# Single replacements in a minibinder against methylated-DNA--protein-cysteine methyltransferase

The target is a methylated-DNA--protein-cysteine methyltransferase from the Bacteroidota/Chlorobiota group, possibly one domain of it: MGSSWRNLSTPIGWIQLEASEGFLTKLDFLGEEPKDKGHSIDDPKDEEILEKTANQLDQYFQKKIQRFDLPLNPQGTIFQQRIWKILQQIPYGHTWTYKELAVAYGDVLAIRAVGKANGANPIPIIIPCHRVIGANGHLIGYSGGLERKIALLTLEGSTLF

The starting design is a 72-residue minibinder: MTLEEIEERIEHVKEAIRYLRRLARKAKRMADSGDPAAASFYYFYLDYLEKALRALEELERERRRARRRERQ

The two are predicted to dock like this:
């Protein structure tokens, strides 16, 4: 079974959404404006999901919604998937440290491992890995770059200082 | 905080200031080019830039206090 995709312009750059079997599976930061600004539908079930995702992202960047309501299927290990579910507990406008994420996972000694799983999040923005910060409020590590992390946190009204 | 911790925090705030200035500059250019949403983002980045600059000033005061303690 292949995957469906859609490219989308956002205030923090172009992204590509991917869906499969009626679930959102991936959100990639593209870095540059893509040549193909359209979409490709491999499975008819995916068309609705890609459109719903694009609509909710538009509303999120307009500050009209603070939560996403989308069927997610991020691919990863059982450990990674568990961390990505825990990330969704971090409220809009709030941040957790990597230590707090490890505590929420249930093992304070797992800070490095939860940090790696946070960085491997295949659906950033929607699964809020940008809400995890370093000790003492240090901004470290983000798959989309620190510029995008800061942009998302400022949009959400988070306390950074 | 130890002097080492204060100095590390200063460097991270300085890095955030650099990114916030870049973001604000980008948003300003887009707003000046007629993008109505960009002005809103410009305001958000300026607000955070002001907060970062205040945090840096406070950290610099803490660094001076910590240096005095180590000399005593």

The site centres on a target helix carrying L146, E147, I150, A151, T154 and L155. Around it lie the loop from N136 to L139, a tail ending at F161, and P11, F61 and K63. The binder meets this surface with two helices.

All structures are computed, and every statement about binding rests on a prediction for the interface rather than a measurement. Each candidate carries one replacement and is compared with the working design, the best so far.

## 1. K to N at position 51

K51, on the binder's second helix, only grazes target F161. In short, the prediction for N is weaker binding. The candidate has no reliable modelled pose, and such a marginal original contact does not explain why. K51 stays.

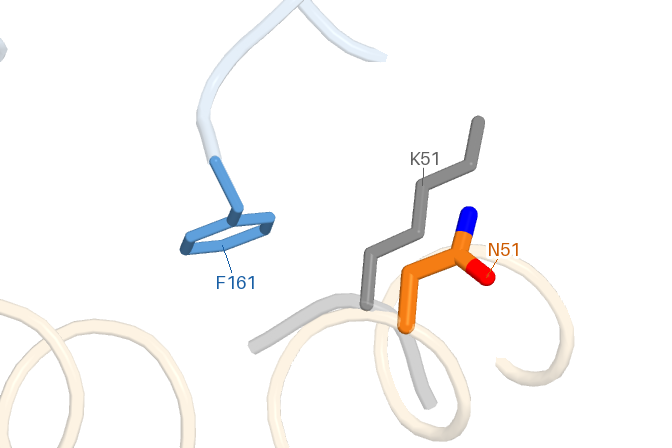
K to N at binder position 51 near target F161, with the old side chain gray, the new one orange and target residues blue. Each close-up shows one of several predicted models, with close polar atoms joined by dashes; a bond that most other predictions lack is treated as absent in the text.

## 2. Y to T at position 48

Binder Y48, on the second helix, rests against target T154, G157 and L160 and hydrogen-bonds to the backbone of S158. The T variant loses predicted affinity and cannot be placed with confidence. Threonine may be too short to reach the target's tail, and its branched side chain is less suited to a helix. Y48 is kept.

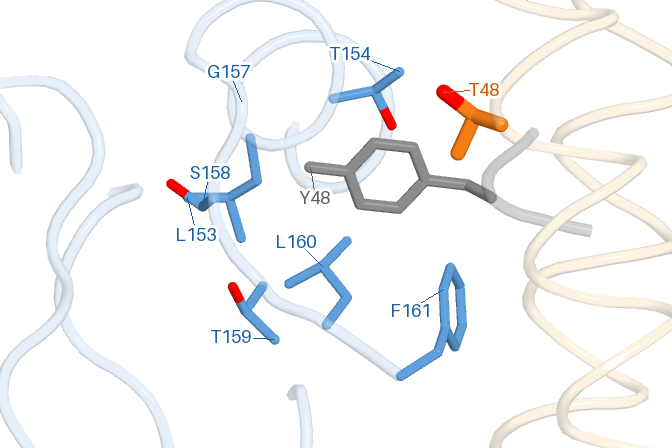
Y to T at binder position 48, with target T154, G157, S158 and L160.

## 3. R to D at position 9

R9, on the binder's first helix, lies against target N136. The expectation is that D weakens binding, so R9 remains. No dependable pose emerges. A short, negatively charged side chain may suit this loop poorly, but there are no new contacts to confirm that.

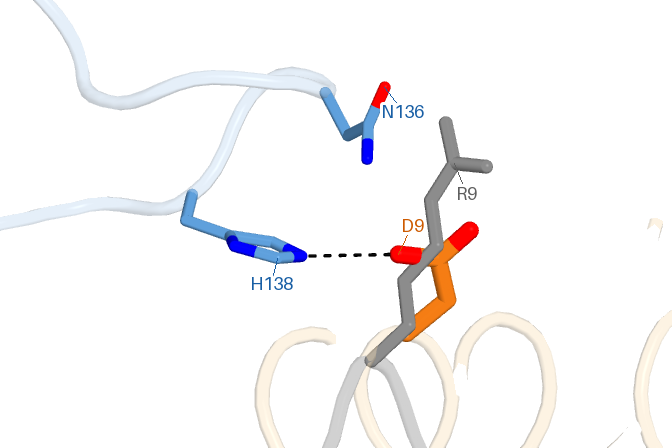
R to D at binder position 9, with target N136 and H138.

## 4. A to G at position 52

Binder A52, on the second helix, presses its methyl group against target F161. Glycine appears strongly beneficial to predicted binding, and this candidate becomes the working design. G52 makes only faint contact with F161. Glycine usually costs helix stability, so the gain suggests that even a methyl group crowds the target's ring here.

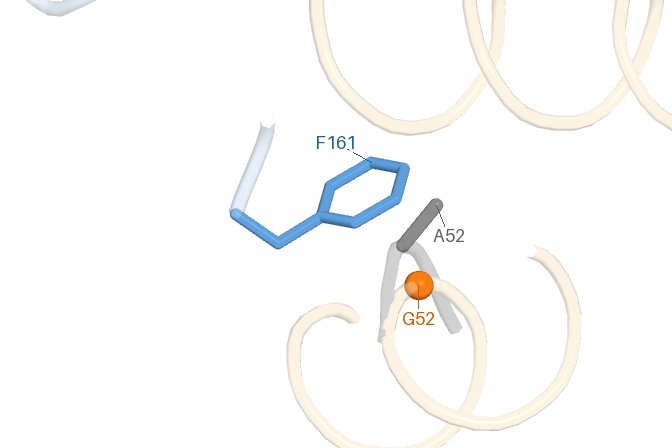
A to G at binder position 52, beside target F161.

## 5. E to A at position 8

E8, on the binder's first helix, touches target H138 in the starting design but has no stable partner in the working design. Computed affinity with A stands below that of the working design, and E8 is retained. A8 just brushes H138, and the contacts do not account for the loss.

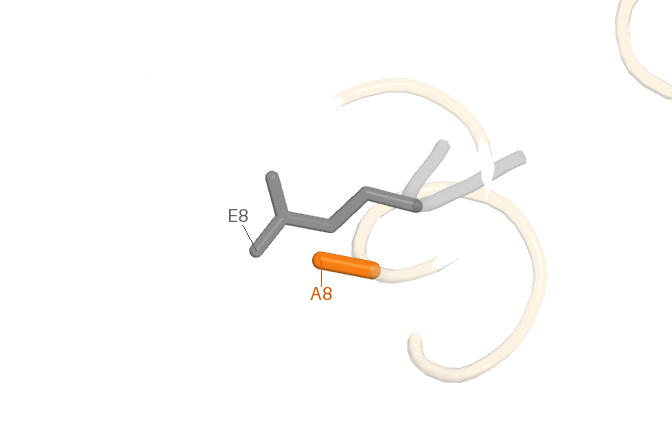
E to A at binder position 8, with no target residue close enough to be drawn.

## 6. Y to Q at position 48

In the working design, binder Y48 contacts target T154, G157, S158 and L160 and hydrogen-bonds to the S158 backbone. The prediction for Q is better binding, and the replacement is carried forward.

Q48 keeps the backbone hydrogen bond, adds one to T154, and lies against T154, L160 and F161. An aromatic ring is evidently dispensable. Reach and a polar tip, which tyrosine and glutamine share, probably matter more, although the shorter threonine was tested before G52 was present.

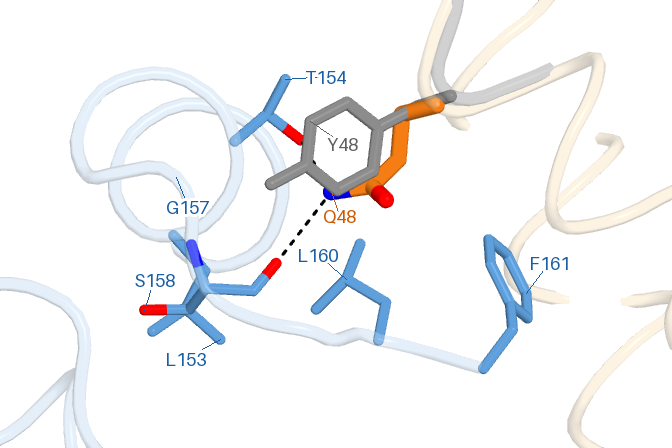
Y to Q at binder position 48, with target T154, S158, L160 and F161.

## 7. A to V at position 16

Binder A16, on the first helix, touches target F161. The V variant gains a great deal of predicted affinity and becomes the working design. V16 contacts both I150 and F161, so its extra methyl groups plausibly fill a hydrophobic gap between them.

Other contacts shift too. Binder H12 exchanges its hydrogen bond to target H138 for one to the backbone of L139, and now leans on that residue. Binder Q48 loses its hydrogen bond to T154 and its contact with F161, so neither seems essential.

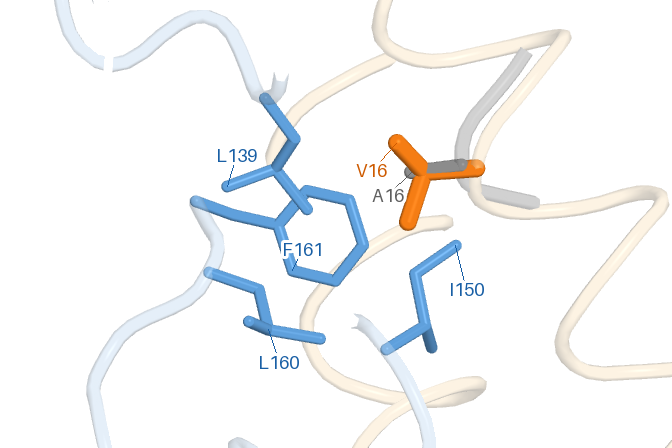
A to V at binder position 16, with target L139, I150, L160 and F161.

## 8. K to N at position 51

This replacement recurs in a binder that now carries V16, Q48 and G52, where K51 still only skims target F161. The expectation is that N leaves binding essentially unchanged, and K51 stays. N51 is just as peripheral. The contrast with candidate 1 suggests that the improved interface tolerates a change that the starting one could not.

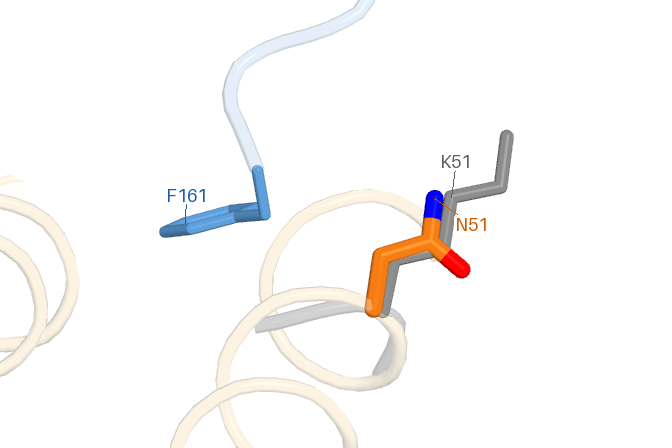
K to N at binder position 51, near target F161.

## 9. Y to L at position 19

Binder Y19, on the first helix, covers target L146, E147 and I150. Leucine appears inconsequential for predicted binding and is not adopted. L19 keeps L146 and I150 but gives up E147, while binder F41 loses touch with target F61. Covering the two hydrophobic residues seems to be enough at this position.

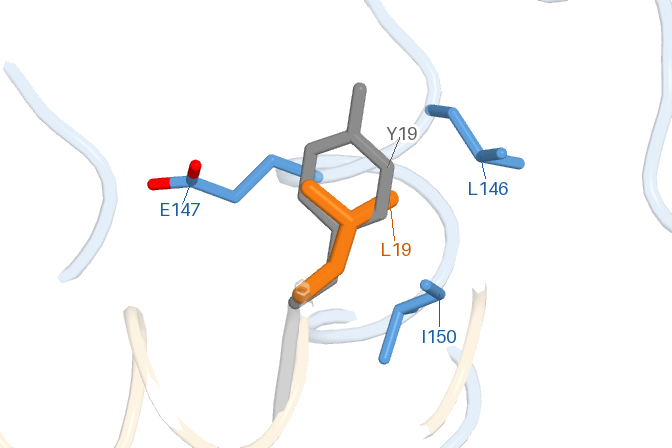
Y to L at binder position 19, with target L146, E147 and I150.

## 10. E to A at position 4

E4, near the start of the binder's first helix, has no lasting contact with the target. Modelled affinity with A stands about level with that of the working design, which keeps E4. A4 finds no partner either, as fits a position outside the interface.

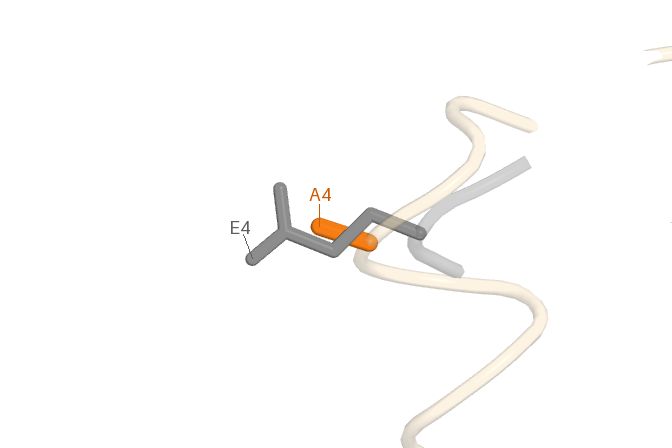
E to A at binder position 4, with no target residue near enough to be shown.

## 11. R to K at position 22

Binder R22, on the first helix, forms a salt bridge with target E147. The prediction for K is little or no change in binding, so R22 remains. K22 preserves the salt bridge and also lies along E147. Either long, positive side chain apparently serves.

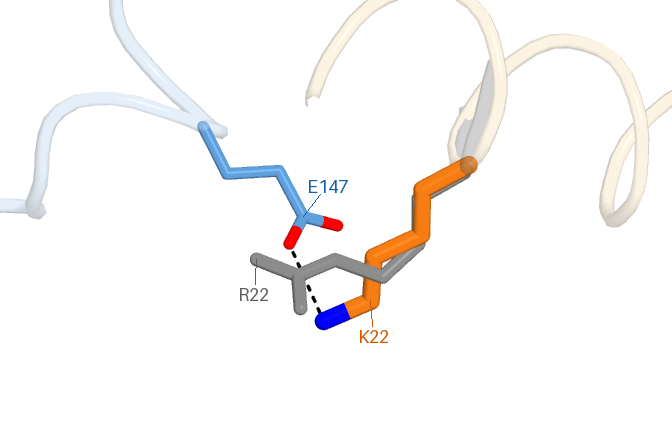
R to K at binder position 22, opposite target E147.

## 12. L to R at position 23

Binder L23, on the first helix, nestles against target E147, I150 and A151. The R variant loses much of its predicted affinity, and L23 is kept.

R23 forms a salt bridge with E147 and a hydrogen bond to the backbone of target P11, but no longer contacts I150 or A151. The new polar interactions probably cannot repay the lost hydrophobic packing and the cost of bringing a charge into a nonpolar patch.

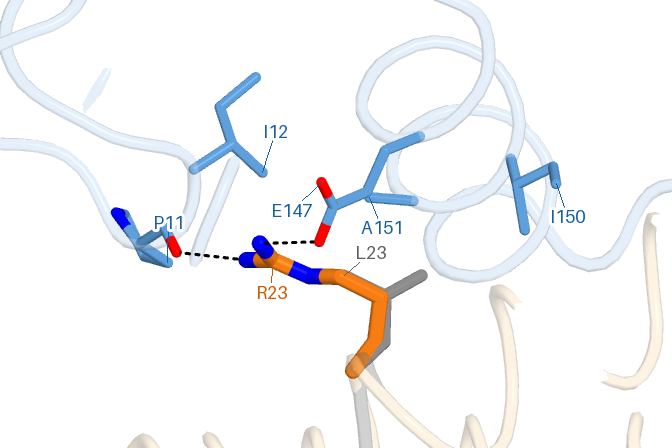
L to R at binder position 23, with target P11, E147, I150 and A151.

## 13. R to S at position 9

In the working design, binder R9 hydrogen-bonds to the backbone of target N136. Serine is expected to leave binding about the same and is not carried forward. S9 hydrogen-bonds to target H138 instead, and binder L20 picks up a contact with target L160. One polar contact with the loop seems able to stand in for another.

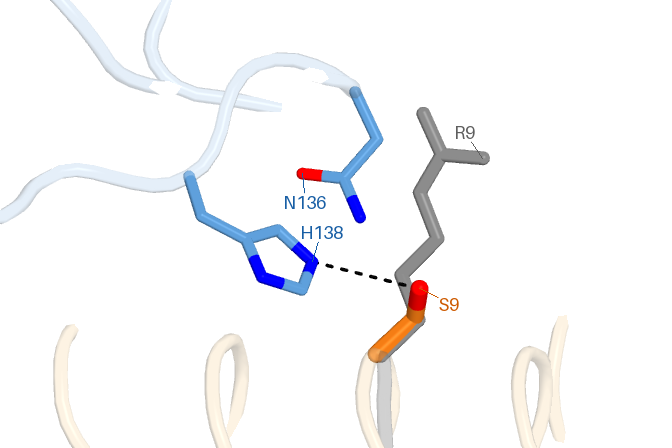
R to S at binder position 9, with target N136 and H138.

## 14. G to Y at position 52

Binder G52 has only a glancing contact with target F161. Tyrosine appears strongly detrimental to predicted binding, and G52 stays. The candidate yields no trustworthy pose. Glycine is favored over both alanine and tyrosine, which suggests that the target's tail needs the space a side chain would occupy.

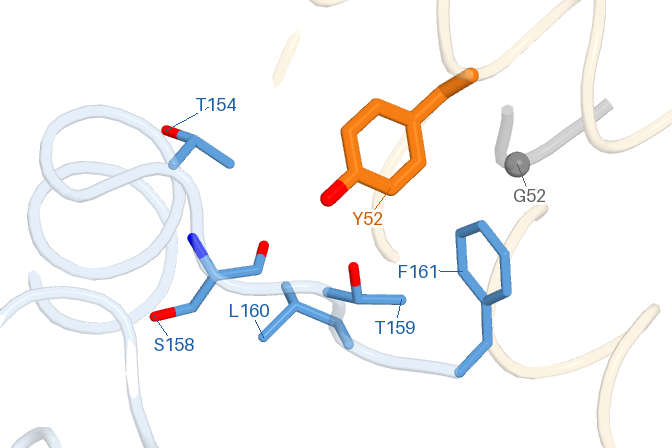
G to Y at binder position 52, with target T154 and the tail from S158 to F161.

## 15. R to Q at position 9

The replaced residue is again binder R9, with its hydrogen bond to the target N136 backbone. Predicted affinity with Q stands roughly level with that of the working design, which is unchanged. Like serine, Q9 hydrogen-bonds to H138. Neither length nor positive charge seems necessary. The earlier loss with aspartate may reflect its negative charge or a less tolerant starting interface.

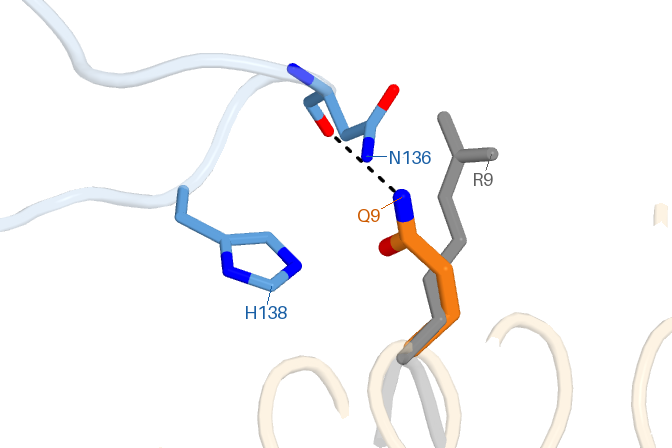
R to Q at binder position 9, with target N136 and H138.

## 16. Y to K at position 19

Binder Y19 spans target L146, E147 and I150. The prediction for K is about the same binding, and Y19 is retained. K19 contacts L146 and I150 and makes no salt bridge with E147. Its hydrocarbon stem probably supplies the cover that leucine or tyrosine does, while the charged tip can remain in water.

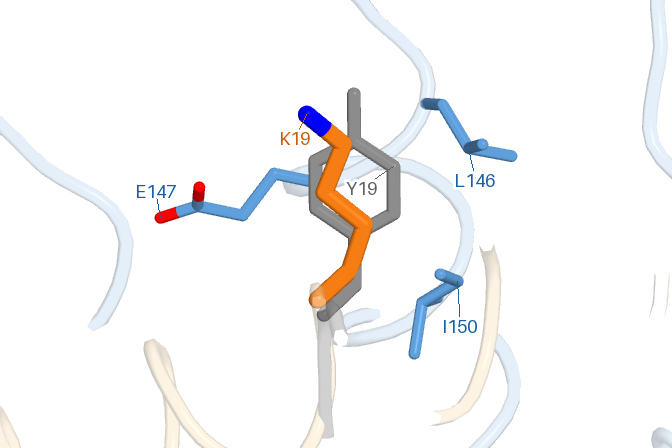
Y to K at binder position 19, with target L146, E147 and I150.

## The final design and what the target favors

The best design overall comes from candidate 7: MTLEEIEERIEHVKEVIRYLRRLARKAKRMADSGDPAAASFYYFYLDQLEKGLRALEELERERRRARRRERQ

It combines A to V at position 16, Y to Q at position 48 and A to G at position 52. Its modelled interface is confident, and its predicted binding is far better than that of the starting design.

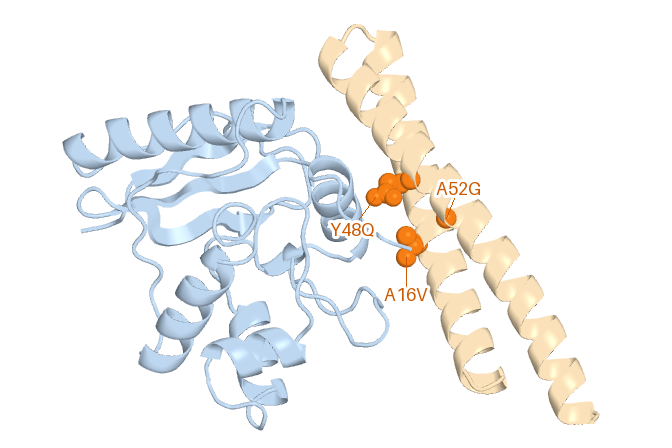
The final complex, with the target pale blue, the binder pale orange and the side chains that differ from the start as orange spheres.

The predictions favor a closely fitted hydrophobic core around target I150, A151 and F161. Binder position 16 does better with valine than alanine, position 23 with leucine than arginine, and position 52 with no side chain at all. Binder V13, L20 and A55 also surround F161, while F41, F44 and Y45 extend the interface to target P11, F61, K63, A151, T154 and L155. These supporting positions are untested.

Around the core, the predictions favor glutamine at binder position 48, reaching the target S158 backbone. Position 19 accepts varied side chains that cover L146 and I150, and position 22 accepts either arginine or lysine opposite E147. Position 9 tolerates arginine, serine or glutamine at the target loop, where binder H12 also hydrogen-bonds to L139.

The predictions most strongly disfavor bulk at position 52 and trading hydrophobic contact at position 23 for a salt bridge. They also argue against threonine at 48, aspartate at 9 and alanine at 8, although these are tested only in earlier designs.